A protein surface made mostly of loops poses a mixed chemical problem: a binder has to cover exposed nonpolar side chains while accommodating the charges and backbone groups that lie between them. The site studied here, on the molybdopterin synthase sulfur carrier subunit from an FCB group bacterium, was of this kind, with prolines, aliphatic residues and a tyrosine set beside an arginine and a glutamate.

The target sequence was: MEKTITVTVRCFSLVSDALGKSAFELDLPHGATAKLVLEKVRERMPAELNALPIRIAVNQEYILGDAELQHQDEVALIPPVSGG

The starting binder was an antibody Fv: VH: EVQLVESGGGVVQPGRSLRLSCAASGFTFSSNLMHWVRQAPGRGLEWVAVIIQRGRSTHYVDSVKGRFTISRDNSKNTLYLQMNSLRAEDTAVYFCASEPSPLQWYLAYWGQGTLVTVSS VL: DIQMTQSPSSLSASVGDRVTITCRASQSIYIMLNWYQQKPGKAPNLLIFAASNLQSGVPSRFSGSGSGTEFTLTISSLQPEDFAAYYCLQAYDLPWTFGQGTRLEIK

A model of the two together, with the target as the first chain:
């Protein structure tokens, strides 16, 4: 019975700074998408970063919209690096 | 040395098809997002399409959706643009451009362009 | 889609002048604004990325600033080789969109 999936979320740069973590696991309902992961992360980030664009990569491949996630997927949240 | 070389441009009649190629060298092609940008003669730049590293996801400017298909063959380090149902307003120099990966949001490397002229 | 309005459309200036070109976005694009130079018959060349970061090999007389909806490209002391068209590009959201361009002519 797979009513939930677990994914690894990897955070970089300003996202990792804001969360104080470079990685964590997240339990999600079956059928959850990459955008849901981003929504959950943004809820934990400061409001001044609401305009920060964040690219999503699933298993080291960028997506250009949304993607349904599978158990044990790796979801990377990648902001611009120019702030370095 | 990074090089992007477009080919396949030419003069075609409206409604016909043309396939552009962009041969890449001097960088790890399969790691980069690849884009097409066009410029009508005497006009500004217009972004056309993007394809991700393994080609599973693409996005297009609305004016070409359903008519143009961006694709890539990473084993040949080559980017393609299949242009169907061509219209006069598609007349332009077509550039391929590379978006470095990871974590970039700019077009760092550009080819010299190939001219497509659509006229009856 | 995000509209980019670039001004001026053209300008003439003398060697040594300070030149400013602006782009305005129809909505906030954070710092996701890039500047390109295009010389006649050539492909565009990246000058500035993420509003203010100078690309490697670009002369230090070029600088960029801005965030949100308004951005500027400045050439602090114009040189003869700076005769070109200049374009901003928003890379915040797809489809990416260019400003209409600025044609810079040297007197």
């Amino acid at each position: 019975m797979e009513k939930t999936i677990t994914v690894t979320v990897r955070c970089f740069s300003l996202v990792s700074d804001a969360l104080g973590k470079s990685a964590f696991e997240l339990d999600l309902p079956h059928g959850a998408t990459a955008k849901l992961v981003l929504e959950k992360v943004r809820e934990r980030m400061p409001a001044e970063l609401n305009a920060l664009p964040i690219r999503i990569a699933v298993n080291q491949e960028y997506i250009l919209g949304d993607a349904e996630l599978q158990h044990q997927d790796e979801v990377a949240l990648i902001p611009p690096v120019s702030g370095g | 040395e990074v090089q992007l070389v477009e080919s396949g441009g030419g003069v075609v009649q409206p409604g016909r098809s043309l396939r552009l190629s962009c041969a890449a060298s001097g960088f790890t092609f399969s790691s980069n997002l690849m884009h097409w940008v066009r410029q009508a003669p005497g006009r500004g730049l217009e972004w056309v399409a993007v394809i991700i590293q393994r080609g599973r996801s693409t996005h297009y400017v609305d004016s070409v959706k359903g008519r143009f298909t961006i694709s890539r063959d990473n084993s040949k380090n080559t980017l393609y643009l299949q242009m169907n149902s061509l219209r006069a307003e598609d007349t332009a120099v077509y550039f391929c451009a590379s978006e470095p990966s990871p974590l970039q949001w700019y077009l760092a490397y550009w080819g010299q362009g190939t001219l497509v002229t659509v006229s009856s | 889609d995000i509209q980019m309005t670039q001004s001026p459309s053209s300008l003439s200036a003398s060697v040594g002048d300070r030149v400013t070109i602006t782009c305005r976005a129809s909505q906030s694009i954070y710092i996701m604004l890039n500047w390109y130079q295009q010389k006649p018959g050539k492909a565009p060349n990246l000058l500035i990325f993420a509003a203010s970061n100078l690309q490697s090999g670009v002369p230090s007389r070029f600088s960029g600033s801005g965030s949100g909806t308004e951005f500027t490209l400045t050439i602090s002391s114009l040189q003869p080789e700076d005769f070109a068209a200049y374009y901003c590009l928003q890379a915040y959201d797809l489809p990416w969109t260019f400003g209409q361009g600025t044609r810079l002519e040297i007197k």

Binder residues are marked HC for the heavy chain and LC for the light chain, and are numbered sequentially along each chain rather than by an antibody convention. Structures and binding changes alike were computed, not measured, and reflect how a predictive model judged each variant's interface.

In the starting complex, HC CDR-H1 and CDR-H2 faced target Glu61, Tyr62 and Leu64. CDR-H3 reached target Arg55, which formed a salt bridge with HC Glu99, and the target segment from Ile78 to Pro80. The light chain covered the target loop from Ala51 to Pro53 and also touched target Leu64 and Pro80. A script chose the substitutions, and each mutant was built on, and compared with, the best design so far.

The first mutant carried HC Leu33Phe in CDR-H1, where the leucine had rested against target Tyr62. This substitution was expected to enhance affinity greatly, and it was carried forward. The phenylalanine kept the contact with target Tyr62 and also reached target Arg55, while HC Gln104 gained hydrogen bonds to both. An aromatic ring offers a broad face to a tyrosine or a guanidinium group, which probably suited this spot, although the new hydrogen bonds may have contributed as well.

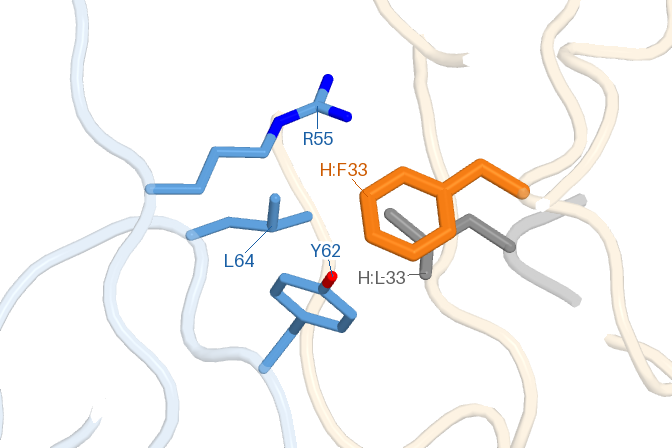
HC Leu33Phe is shown with target Arg55, Tyr62 and Leu64, with the old side chain in gray, the new one in orange and the target residues in blue. Throughout, dashed lines are the polar contacts of just the one model drawn; a bond that most other predictions lack is treated as absent in the text.

In CDR-L1, LC Tyr30Leu replaced a ring that lay across target Ala51, Leu52 and Pro53. The change was predicted to be severely damaging and was discarded. The mutant could not be placed on the target with confidence, so its contacts could not be described. Leucine is hydrophobic but shorter than tyrosine and not flat, and it may have been unable to cover the same stretch of loop.

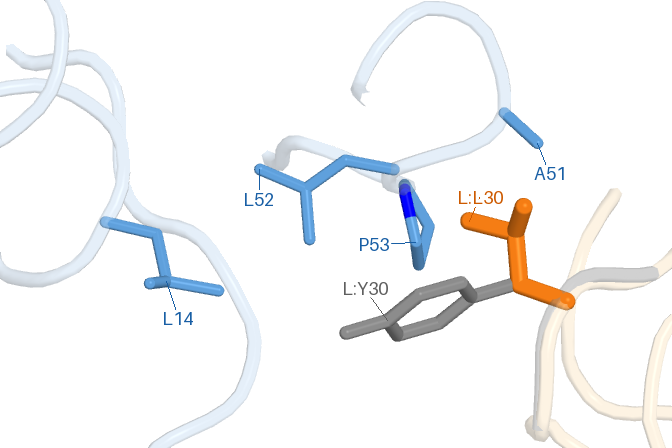
LC Tyr30Leu is shown with target Leu14, Ala51, Leu52 and Pro53, with the mutant superimposed on the earlier design's pose.

The next mutant combined HC Leu103Thr and HC Gln104Arg in CDR-H3. The leucine, initially against target Ile78, by now touched target Gly84, and the glutamine hydrogen-bonded to target Arg55 and Tyr62. Together the substitutions were predicted to be advantageous, and both were retained. HC Thr103 lay against target Val81 and formed a backbone-to-backbone hydrogen bond with it, whereas HC Arg104 only grazed that valine. HC Pro102 gained a backbone hydrogen bond to target Arg55 and a contact with target Tyr62, and HC Trp105 reached target Ile54. The loop appeared to have settled into an arrangement that more than repaid the loss of the glutamine's bonds, but neither substitution could be credited alone.

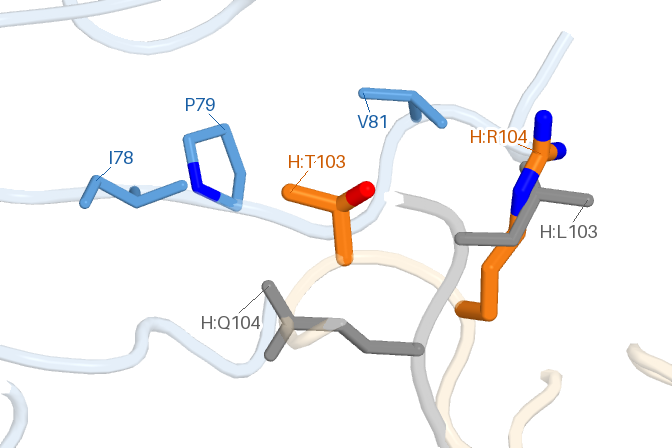
HC Leu103Thr and HC Gln104Arg are shown with target Ile78, Pro79 and Val81, with the previous binder superimposed on the new pose.

HC Ile52Thr altered a CDR-H2 residue that touched target Glu61, Tyr62 and Leu64. It was expected to enhance affinity, and this mutant became the best design so far. The threonine still met target Tyr62 and Leu64 but no longer Glu61, whose salt bridge passed from HC Arg56 to HC Arg54. HC Ser57 also gained a contact with target Ile63. A smaller, more polar side chain that keeps the branching of isoleucine may have been easier to accommodate near a carboxylate, letting the neighbouring residues adjust.

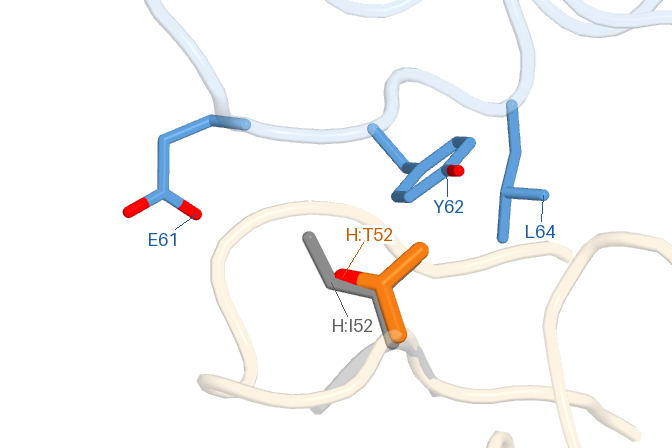
HC Ile52Thr is shown with target Glu61, Tyr62 and Leu64.

LC Ser28Thr added a methyl group to a CDR-L1 residue that only brushed target Ala51. The substitution was predicted to be tolerated, with no clear change, and was not adopted. Threonine made the same marginal contact, suggesting that the position lay too far out on the rim for so small a difference to matter.

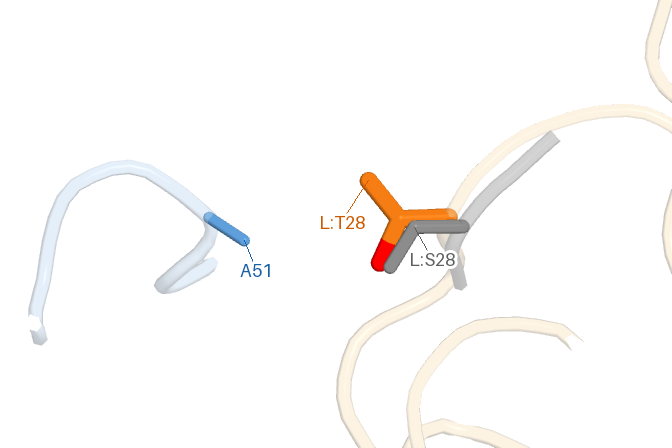
LC Ser28Thr is shown with target Ala51.

In CDR-L2, LC Asn53His changed a residue in glancing contact with target Gly83 and Gly84. Affinity was expected to stay about the same, and the asparagine was kept. The histidine did settle against target Gly83, but a glycine near the end of a chain offers little surface and is often mobile, which may explain why closer contact brought no benefit.

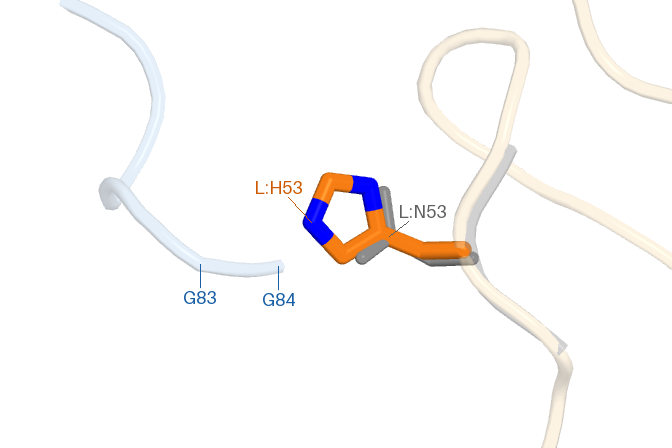
LC Asn53His is shown with target Gly83 and Gly84.

HC Pro102Tyr replaced the CDR-H3 proline that touched target Tyr62 and hydrogen-bonded through its backbone to target Arg55. This mutant was expected to reduce affinity and was set aside. The tyrosine preserved both interactions, so the contacts did not explain the loss. One possibility was that the proline ring, by restricting the backbone, had helped to hold the loop in a suitable shape.

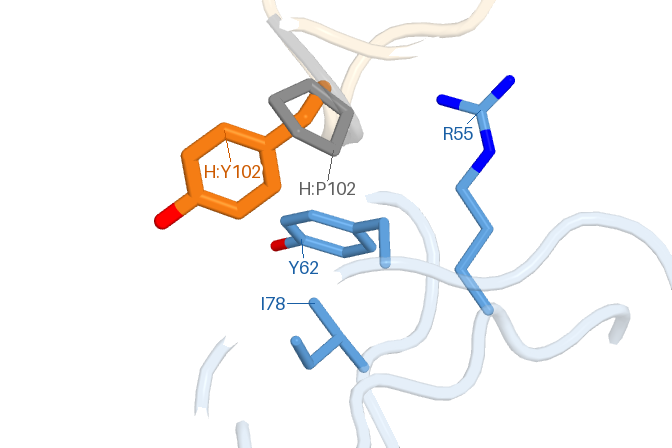
HC Pro102Tyr is shown with target Arg55, Tyr62 and Ile78.

The same proline, with its contacts to target Arg55 and Tyr62, was then exchanged in HC Pro102Trp. The substitution was predicted to be strongly damaging, and the proline remained. Tryptophan lost both interactions and only skimmed target Val81. Elsewhere, HC Val50 parted from target Leu64, HC Arg56 from target Glu61, and HC Trp105 from target Ile54. Both aromatic replacements were consistent with a need for a compact, rigid residue, with the bulkier indole apparently disturbing the wider interface.

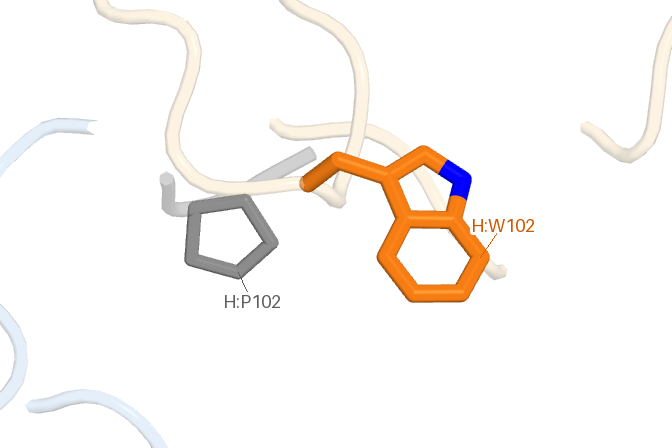
HC Pro102Trp is shown with the previous binder superimposed on the new pose, and no target residue is near enough to be drawn.

Further along CDR-H3, HC Trp105Glu replaced an indole that spanned target Pro53, Ile54, Arg55 and Pro80. It was expected to reduce affinity sharply and was not retained. No reliable binding geometry emerged for this mutant. A glutamate might in principle pair with target Arg55, but that arginine already had a partner in HC Glu99, and a small charged group was probably a poor substitute for a broad ring on an otherwise nonpolar patch.

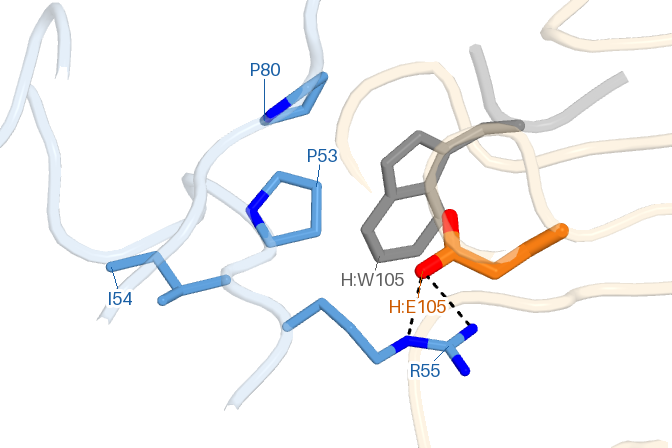
HC Trp105Glu is shown with target Pro53, Ile54, Arg55 and Pro80.

HC Arg54Gly removed the CDR-H2 side chain that lay against target Glu61 and formed a salt bridge with it. The removal was predicted to be tolerated, leaving affinity essentially unchanged, and the best design so far kept its arginine. Glycine made no persistent contact with the target. The salt bridge therefore seemed to contribute little, as is common for exposed ion pairs, whose attraction is largely offset by the cost of displacing water.

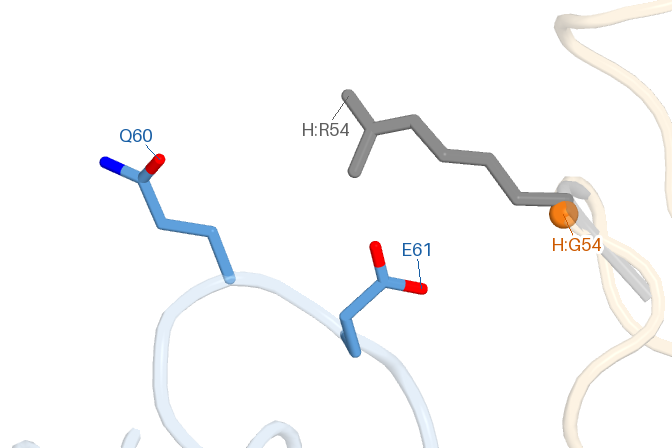
HC Arg54Gly is shown with target Gln60 and Glu61.

LC Met32Ile concerned a CDR-L1 methionine in contact with target Pro53 and Pro80. The change was predicted to be damaging and was dropped. Isoleucine touched the same prolines, so the contacts alone gave no explanation. The flexible, unbranched methionine may have fitted against the rigid rings more closely than a side chain branched near the backbone could.

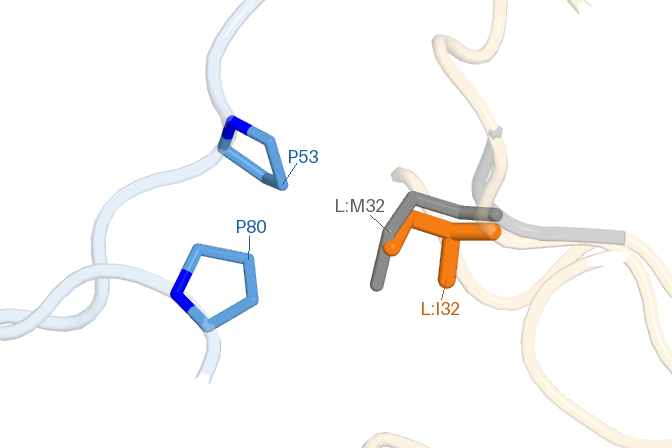
LC Met32Ile is shown with target Pro53 and Pro80.

HC Val50Ile lengthened a CDR-H2 side chain that sat against target Leu64. No appreciable change in affinity was expected, and the valine stayed. Isoleucine maintained the contact, while HC Arg56 lost its hold on target Glu61. The position appeared to accept either branched aliphatic residue without any net gain from the extra carbon.

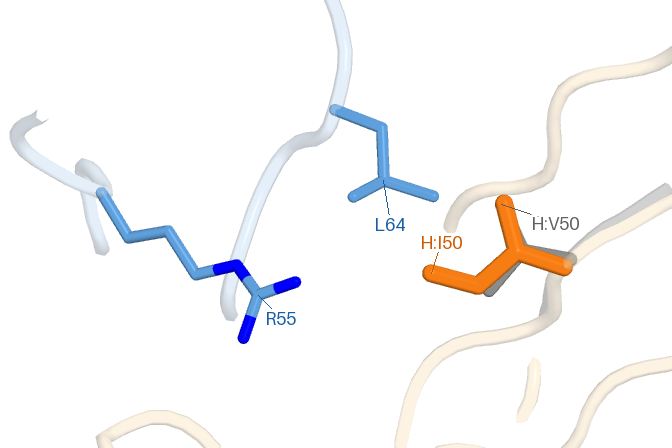
HC Val50Ile is shown with target Arg55 and Leu64.

Also in CDR-H2, HC Ser57Leu replaced a serine that touched target Ile63 and Leu64 and hydrogen-bonded to the backbone of the latter. The mutant was expected to reduce affinity markedly and was discarded. Its position on the target was too uncertain for contacts to be assigned. Despite the hydrophobic neighbours, leucine was probably unsuitable because it lacked the hydroxyl and needed more room than this close approach to the backbone allowed.

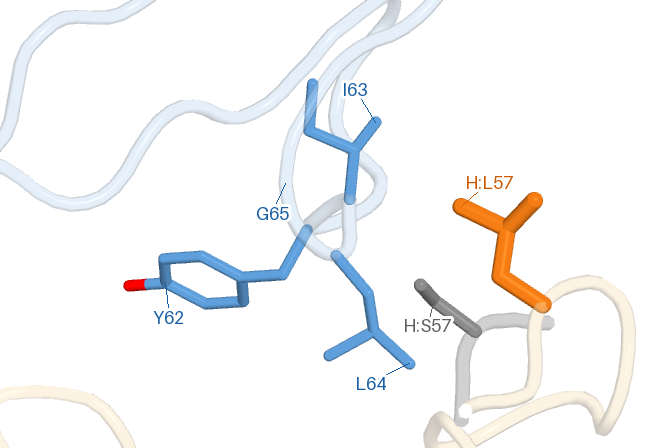
HC Ser57Leu is shown with target Tyr62, Ile63, Leu64 and Gly65.

In CDR-L3, LC Tyr92Leu changed a tyrosine that rested on target Ala51 and Pro53 and hydrogen-bonded to the backbone of that alanine. This was predicted to be highly damaging, so the tyrosine was kept. Leucine retained only the contact with target Pro53, and HC Arg56 no longer touched target Glu61. The tyrosine had probably served a double purpose, its ring covering the proline while its hydroxyl reached a backbone group that leucine could not engage.

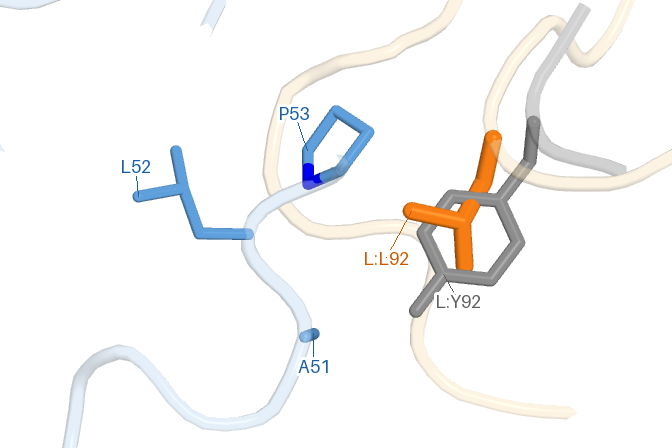
LC Tyr92Leu is shown with target Ala51, Leu52 and Pro53.

Another mutant paired HC Arg54Glu with LC Tyr30Arg. The arginine had formed the salt bridge to target Glu61, and the tyrosine had covered target Ala51, Leu52 and Pro53. The combination was expected to reduce affinity greatly, and neither substitution was carried forward. HC Glu54 had no stable target contact. LC Arg30 touched target Arg42, Asn50 and Ala51 and hydrogen-bonded to the backbone of that asparagine, but its charge lay close to the like charge of target Arg42.

Elsewhere in this mutant, salt bridges appeared between HC Arg56 and target Glu61 and between LC Asp93 and target Lys35, and HC Phe33 reached target Leu64. However, HC Thr52 left target Tyr62, HC Ser57 left target Ile63, and HC Thr103 lost its backbone hydrogen bond with target Val81. The earlier single substitutions made loss of the tyrosine a plausible cause, but an acid introduced near target Glu61 could also have been unfavourable, and the effects could not be separated.

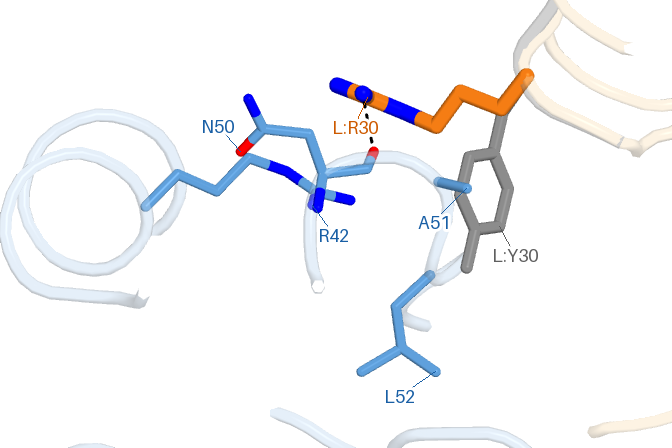
LC Tyr30Arg is shown with target Arg42, Asn50, Ala51 and Leu52, with the previous binder superimposed on the new pose.

The best design overall carried HC Leu33Phe, Ile52Thr, Leu103Thr and Gln104Arg, with the light chain unchanged. Its interface was modelled with confidence, and the substitutions together were expected to enhance affinity greatly over the starting Fv.

Its sequence was: VH: EVQLVESGGGVVQPGRSLRLSCAASGFTFSSNFMHWVRQAPGRGLEWVAVITQRGRSTHYVDSVKGRFTISRDNSKNTLYLQMNSLRAEDTAVYFCASEPSPTRWYLAYWGQGTLVTVSS VL: DIQMTQSPSSLSASVGDRVTITCRASQSIYIMLNWYQQKPGKAPNLLIFAASNLQSGVPSRFSGSGSGTEFTLTISSLQPEDFAAYYCLQAYDLPWTFGQGTRLEIK

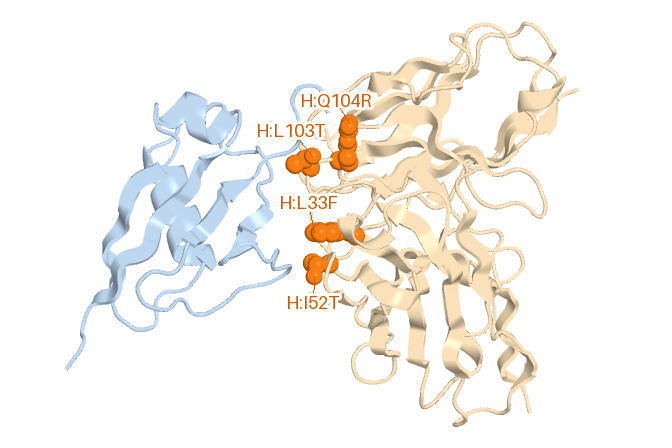
The whole final complex is shown with the target in pale blue, the binder in pale orange and the side chains that differ from the start as orange spheres.

Taken together, the predictions favoured a binder that laid aromatic side chains over this target: phenylalanine at HC 33 against target Arg55 and Tyr62, tryptophan at HC 105 across target Pro53 to Arg55 and Pro80, and tyrosines at LC 30 and LC 92 on the target loop from Ala51 to Pro53. Around these they favoured compact residues, namely proline at HC 102, threonine at HC 52 and serine at HC 57, the last bonded to the backbone of target Leu64. HC Thr103, which paired with the backbone of target Val81, was supported only in combination with HC Arg104. Methionine was preferred to isoleucine at LC 32, whereas HC 50, HC 54, LC 28 and LC 53 were indifferent to the single substitutions tried. The changes to avoid, on these predictions, were exchanging the interface aromatics for aliphatic or charged residues and introducing bulk at HC 57 or HC 102. Close fit and hydrogen bonds involving the backbone appeared to matter more than a salt bridge to target Glu61.